Mutating a minibinder against a GNAT family protein, one mutant at a time

The target is a GNAT family protein from Rhodococcus.

Target sequence: MEPVEVQLRELPFDKSHPDRATVARWWDGLEEREALMGIPWTFDETFRQLKDHADFPSPGQYAWGAYDTDANLAGYLIGQVARGGPKEMSFDYQVNPHRQGKGIGPAILREMLQASDFVQFETFSCRVFPHNTRSVRAIEKSGFVLREGSDRDFICTRRPS

Starting binder sequence: EKFELDGVTFETSTKLEDGRYRYYITATNEDGESLTIRIKLYKDEDKYNAQKREVVKAFAKKFGLDEAEVEDVVKDAFAAIIRAAVFTNLDS

Every structure and every binding outcome described here was computed by a prediction model, not measured in a laboratory.

1. The first mutant carried A85L, in the binder's second helix. It was expected to hurt binding, so the starting design remained the incumbent. A85 rested against the target's I39, a greasy loop residue, and L85 still did. Leucine kept the greasy character but added bulk, and the extra size may have been unwelcome in a spot that alanine already filled. That is only an inference, since the contact itself did not change.

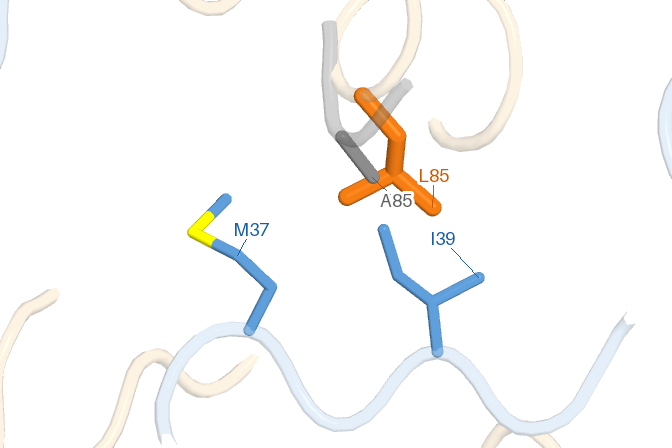
A85L in close-up, with the old side chain in gray, the new one in orange and the target's M37 and I39 in blue. Dashes in these pictures mark polar contacts in a single prediction; the text goes by what most predictions agree on, which may be fewer bonds.

2. Y23V was tried next, on the binder's third strand. The predicted effect was negative, and the incumbent stayed. The side chain of Y23 made a hydrogen bond to the backbone of the target's M37. The model could not place V23 with any certainty, and no contact was recorded for it. Valine has no polar group in its side chain, so it could not replace that bond, which probably explains the loss.

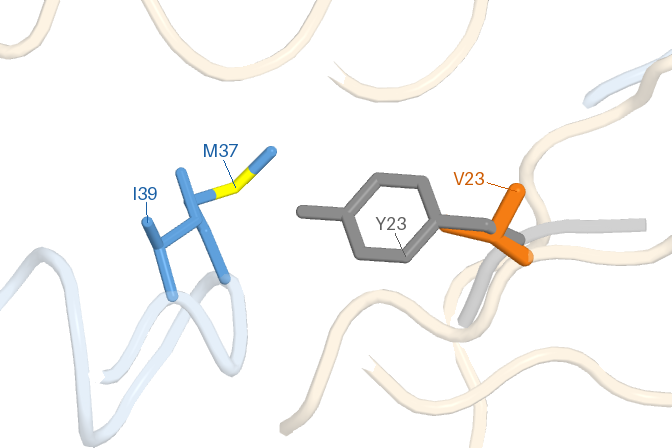
Y23V in close-up, with the target's M37 and I39.

3. The third mutant combined K43Y, in a loop, with R83Y, in the second helix. Predicted binding was weaker, and the starting design was kept. K43 had lain against the target's P40 and formed a salt bridge with its E45; Y43 touched P40, W41 and E45, with a hydrogen bond to E45 in place of the charge pair. The binder's R83 had sat on the target's L50 and F56, and Y83 kept only F56. Nearby, the backbone hydrogen bond from Y42 to W41 also disappeared. Exchanging two positive charges for two aromatic rings may have cost more than it gave, but the pair was tested together, so neither mutation can be blamed alone.

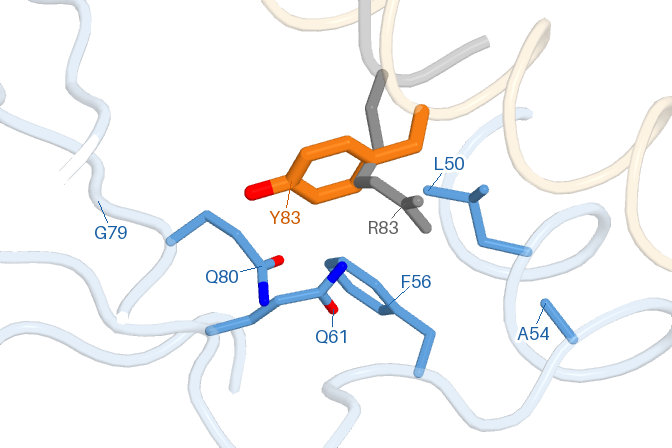
R83Y in close-up, with the target's L50, A54, F56, Q61, G79 and Q80.

4. Y23I returned to the third strand with a slightly larger greasy side chain than valine. The modelled interaction got weaker, and the incumbent did not change. Once more the hydrogen bond to the backbone of the target's M37 was gone, and the new residue had no dependable position. Isoleucine is as unable as valine to form that bond with its side chain, so the likely reason is the missing polar group.

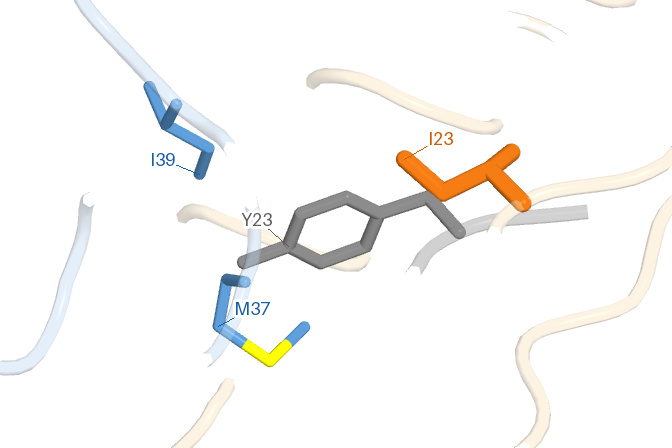
Y23I in close-up, with the target's M37 and I39.

5. R83E reversed the charge at binder position 83, in the second helix. This mutation was predicted to strengthen binding, and the mutant became the new incumbent. The old arginine had rested on the target's L50 and F56. E83 instead lay beside the target's own R83 and S90, with side-chain hydrogen bonds to S90 and to the backbone of R83. The binder's D76 also gained a salt bridge with the target's R83. A plausible reason is that the spot suited a polar side chain that could bond to S90 without bringing a positive charge near the target's arginine.

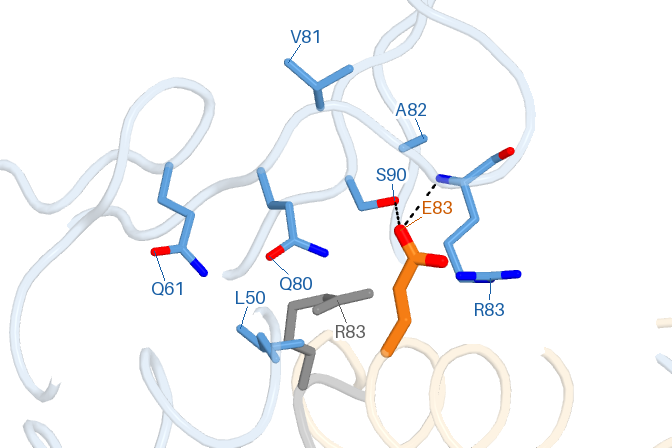
R83E in close-up, with the target's L50, Q61, Q80, V81, A82, R83 and S90.

6. Two tyrosines came next: F3Y, on the first strand, and N89Y, in the loop after the second helix. Predicted binding was far weaker, and the R83E mutant stayed the incumbent. F3 had only grazed the target's R83, and Y3 held no steady contact. N89 had much more to lose. Its side chain bonded to the target's D92 and S135 and to the backbone of Y93, while its own backbone bonded to R127 and N132. Y89 kept none of this and lay against M37 instead, and the whole binder shifted on the target. A bulky ring probably could not stand in for a small amide, although the two mutations were not separated.

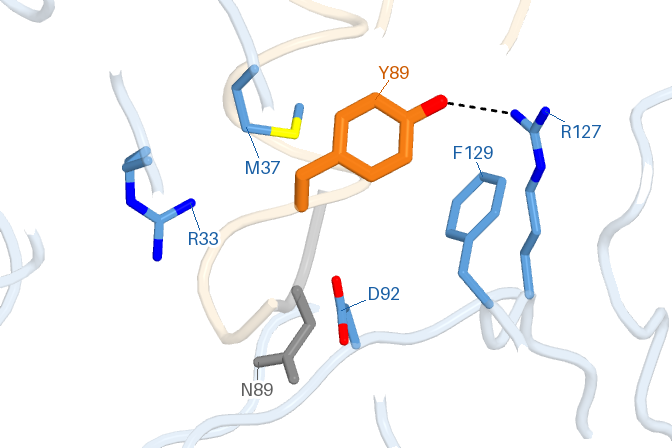
N89Y in close-up, with the old binder laid onto the new pose and the target's R33, M37, D92, R127 and F129.

7. A84I, in the second helix, was paired with L90I, in the loop that follows it. The predicted effect was close to zero, so the mutant was not carried forward. Both A84 and I84 leaned on the target's R127. L90 had covered L30, E32, R33 and M37, and I90 covered the same four while adding F129. Leucine and isoleucine are alike in size and greasiness, which fits the flat result at position 90, though the pair hides any opposing effects.

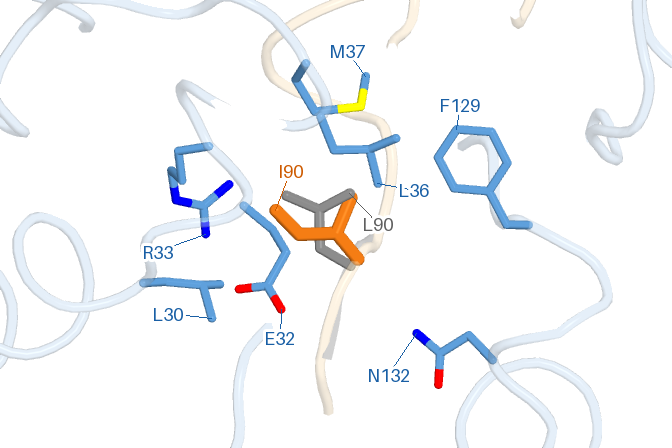
L90I in close-up, with the target's L30, E32, R33, L36, M37, F129 and N132.

8. V86Q placed a polar side chain in the second helix where a greasy one had been. No real change in binding was predicted, and the incumbent was retained. V86 had lain firmly against the target's T46 and L50. Q86 came near many residues, W27, I39 and W41 among them, but made only light contact with each. Elsewhere, K75 gained a salt bridge with the target's D55, while I82 and F87 both let go of L50. Gains and losses may have cancelled out, but the contacts do not settle it.

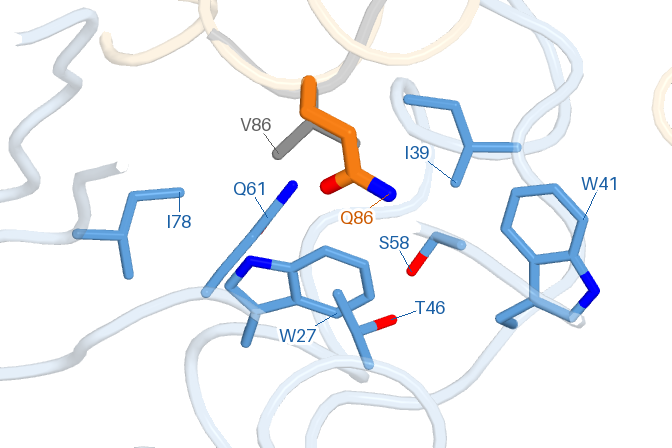
V86Q in close-up, with the target's W27, I39, W41, T46, S58, Q61 and I78.

9. Y42L, in a loop, was joined with E83Q, in the second helix. Together they were expected to help, and this mutant became the incumbent. At position 42 the only listed contact was a hydrogen bond from the binder's backbone to the target's W41, and it survived the change of side chain. Q83 kept the hydrogen bond to S90 but gave up the one to the backbone of the target's R83. Meanwhile, E1 of the binder formed a salt bridge with that arginine, and T14 gained a hydrogen bond to R127. Glutamine is close to glutamate in size but uncharged, so it could plausibly hold on to S90. How the benefit divided between the two mutations is unknown.

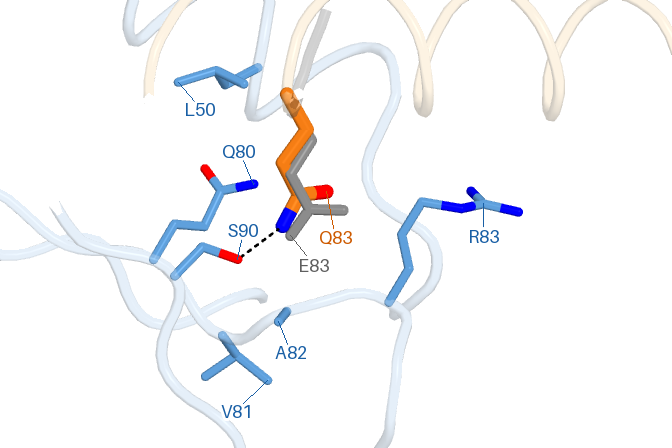
E83Q in close-up, with the target's L50, Q80, V81, A82, R83 and S90.

10. Y48F removed a single hydroxyl from the first helix. Predicted binding was stronger, and the mutant took over as the incumbent. Both Y48 and F48 rested on the target's W41, so the main contact was preserved. The tyrosine's hydroxyl had no listed hydrogen bond to the target, and a fully greasy ring may simply have suited the large aromatic surface of tryptophan better.

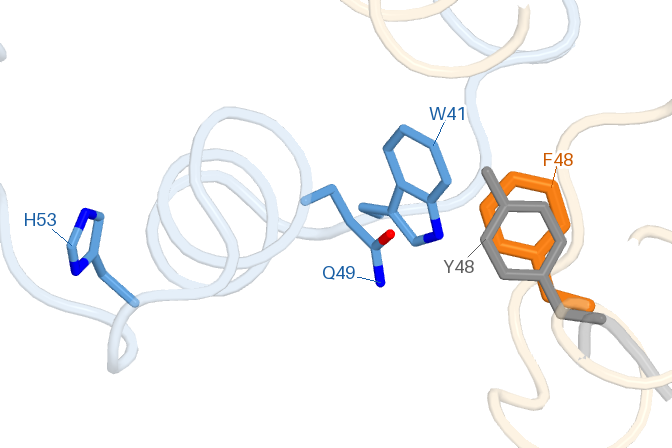
Y48F in close-up, with the target's W41, Q49 and H53.

11. E1S changed the first residue of the binder, at the start of its first strand. The modelled interaction got much weaker, and the Y48F mutant remained the incumbent. E1 had formed a salt bridge with the target's R83; S1 only brushed against it. Serine carries no charge, so losing the attraction to a positive arginine is the likely cause. The hydrogen bond from T14 to R127 vanished as well.

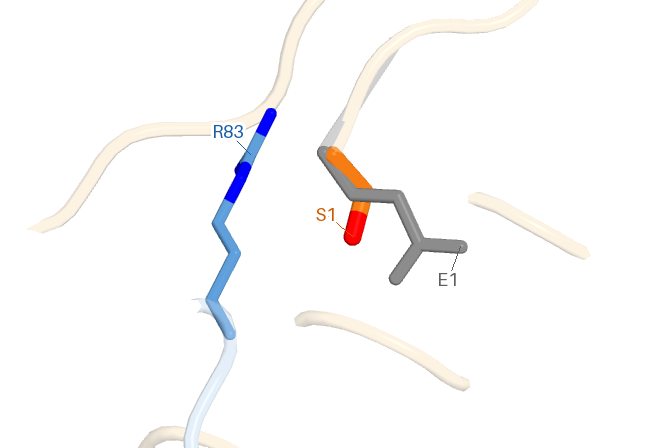
E1S in close-up, with the old binder laid onto the new pose and the target's R83.

12. V86M tested a longer greasy side chain in the second helix. It was predicted to weaken binding severely, and the incumbent stayed in place. V86 had sat on the target's T46 and L50. M86 kept T46, lost L50, and reached W27 and F43. T14 also lost its hydrogen bonds to R127 and D151. Neither length nor greasiness gives a safe explanation, because the similarly long glutamine had been neutral here in an earlier incumbent. The contacts leave the size of this drop unexplained.

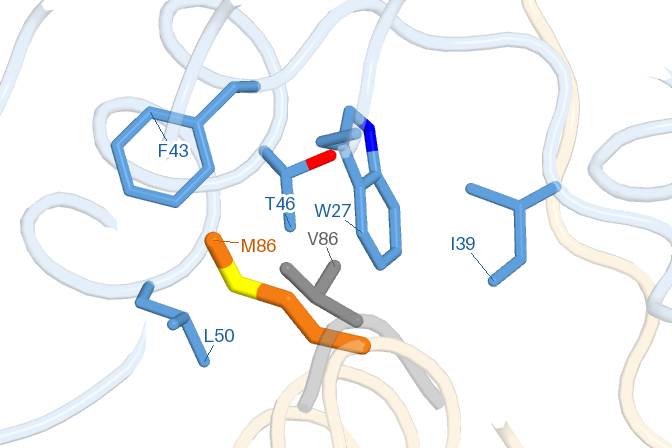
V86M in close-up, with the old binder laid onto the new pose and the target's W27, I39, F43, T46 and L50.

13. I82A, in the second helix, was combined with N89H, in the loop after it. Predicted binding was far weaker, and the incumbent was unchanged. I82 had covered the target's W41, Q49 and L50, while the much smaller A82 touched only W41. N89 again lost its hydrogen bonds to D92, S135, Y93, R127 and N132, and H89 lay against L30 and M37 instead. Lost greasy surface and lost hydrogen bonds could both have contributed, and this mutant cannot tell them apart.

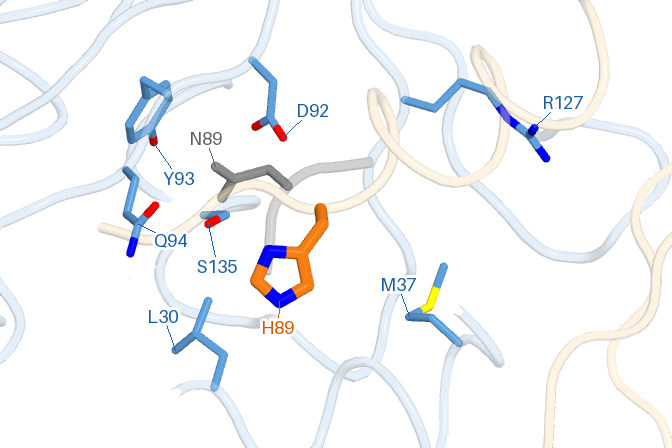
N89H in close-up, with the target's L30, M37, D92, Y93, Q94, R127 and S135.

14. G19F put a large aromatic ring in a loop where there had been no side chain. It was expected to hurt badly, and the incumbent held. G19 had been only lightly in touch with the target's A35 and L36, and F19 did no more than graze L36. The residue's own contacts therefore do not explain the result. Farther away, T14 lost its hydrogen bond to R127 and its packing against D151, but what linked those changes to position 19 is unclear.

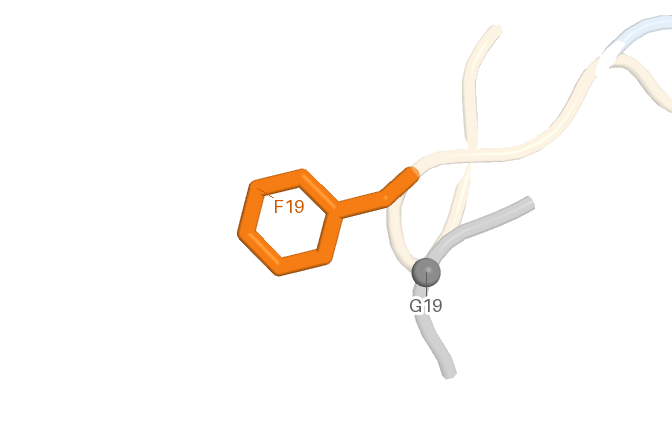
G19F in close-up, where no target residue is close enough to be drawn.

15. L41M and F87I, both in loops, were tried together. The predicted effect was strongly negative, and the mutant was dropped. L41 had rested on the target's I39 and W41; M41 kept W41 but exchanged I39 for G38 and P40. F87 had spread over L50, I78, G79, Q80, S90 and F91, with backbone hydrogen bonding to R127. I87 only skimmed I78, Q80 and D92, and the binder shifted as a whole. Isoleucine has no broad ring to cover that surface, which probably mattered, but L41M may have contributed too.

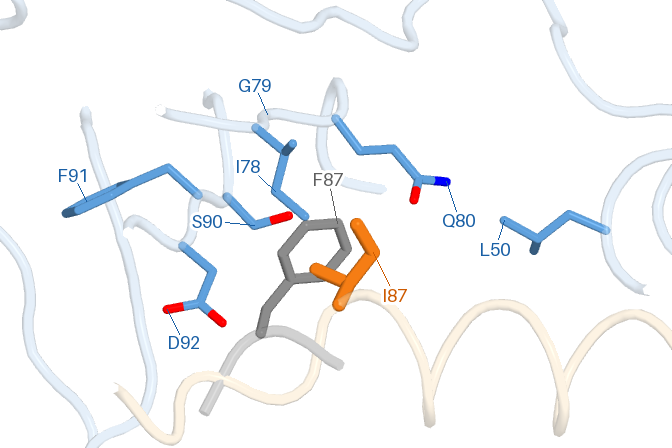
F87I in close-up, with the target's L50, I78, G79, Q80, S90, F91 and D92.

16. R20N shortened a side chain on the third strand. Binding was predicted to be far weaker, and the incumbent was kept. R20 had lain along the target's L36, whereas N20 made only faint contact with A35 and L36. Asparagine is much shorter and probably could not cover the leucine as well. Y21, next door, also lost its hydrogen bond to H131.

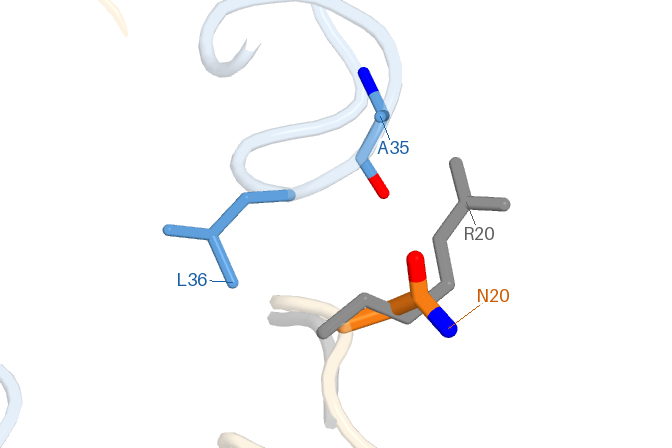
R20N in close-up, with the old binder laid onto the new pose and the target's A35 and L36.

17. L41T tested loop position 41 by itself. The modelled interaction got much weaker, and the mutant was not adopted. T41 still touched the target's W41 and gained a side-chain hydrogen bond to the backbone of G38, but the contact with I39 was gone. Threonine is smaller and more polar than leucine, so it was probably a poorer partner for this greasy patch, and the new bond did not make up for it.

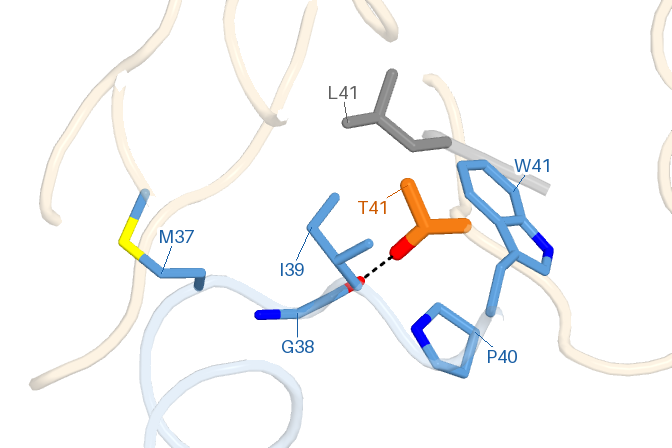
L41T in close-up, with the target's M37, G38, I39, P40 and W41.

18. T88R placed a long, positively charged side chain in the loop after the second helix. It was predicted to weaken binding greatly, so the incumbent stood. T88 had nestled against the target's M37, R127 and F129, with a hydrogen bond to R127. R88 made only slight contact with M37, D92 and R127. Its positive charge beside the target's positive R127 was probably unfavorable, and its bulk may have added to the trouble.

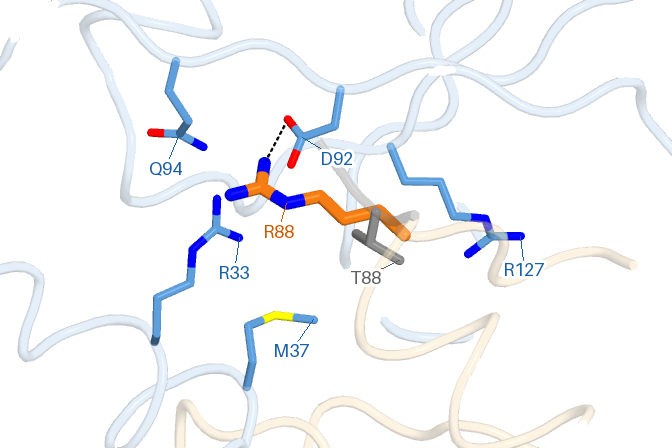
T88R in close-up, with the old binder laid onto the new pose and the target's R33, M37, D92, Q94 and R127.

The best design overall was the Y48F mutant, which differed from the start by Y42L, R83Q and Y48F. Its predicted binding was far stronger than that of the starting design.

Final binder sequence: EKFELDGVTFETSTKLEDGRYRYYITATNEDGESLTIRIKLLKDEDKFNAQKREVVKAFAKKFGLDEAEVEDVVKDAFAAIIQAAVFTNLDS

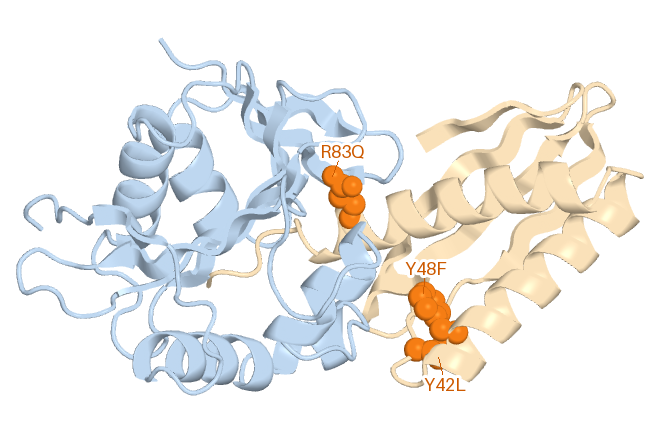
The whole final complex, with the target in pale blue, the binder in pale orange and the side chains that differ from the start as orange spheres.

Taken together, the predictions favored a binder that met this target with greasy side chains in some places and exact polar partners in others. Around the target's I39, W41 and L50, they favored leucine at 41, phenylalanine at 48 and a large greasy residue at 82, though I82A was tested only alongside N89H. Phenylalanine at 87 looked valuable for its broad coverage, with the same kind of doubt because L41M came with its replacement.

Polar positions called for particular groups. Y23 needed a side chain able to bond to the backbone of M37, and both greasy replacements fell short. N89 appeared to need its small amide: tyrosine and histidine each lost its bonds, although each arrived with a second mutation. Position 83 favored glutamate over arginine, and glutamine did well there in company with Y42L; both could bond to S90. A negative charge at position 1 suited the target's R83, a long side chain at 20 suited L36, and a small, uncharged one at 88 suited the surroundings of R127.

The predictions also advised against adding bulk at 19 or 85, and against methionine at 86, where glutamine had been neutral. Swapping leucine for isoleucine at 90, together with A84I, changed little.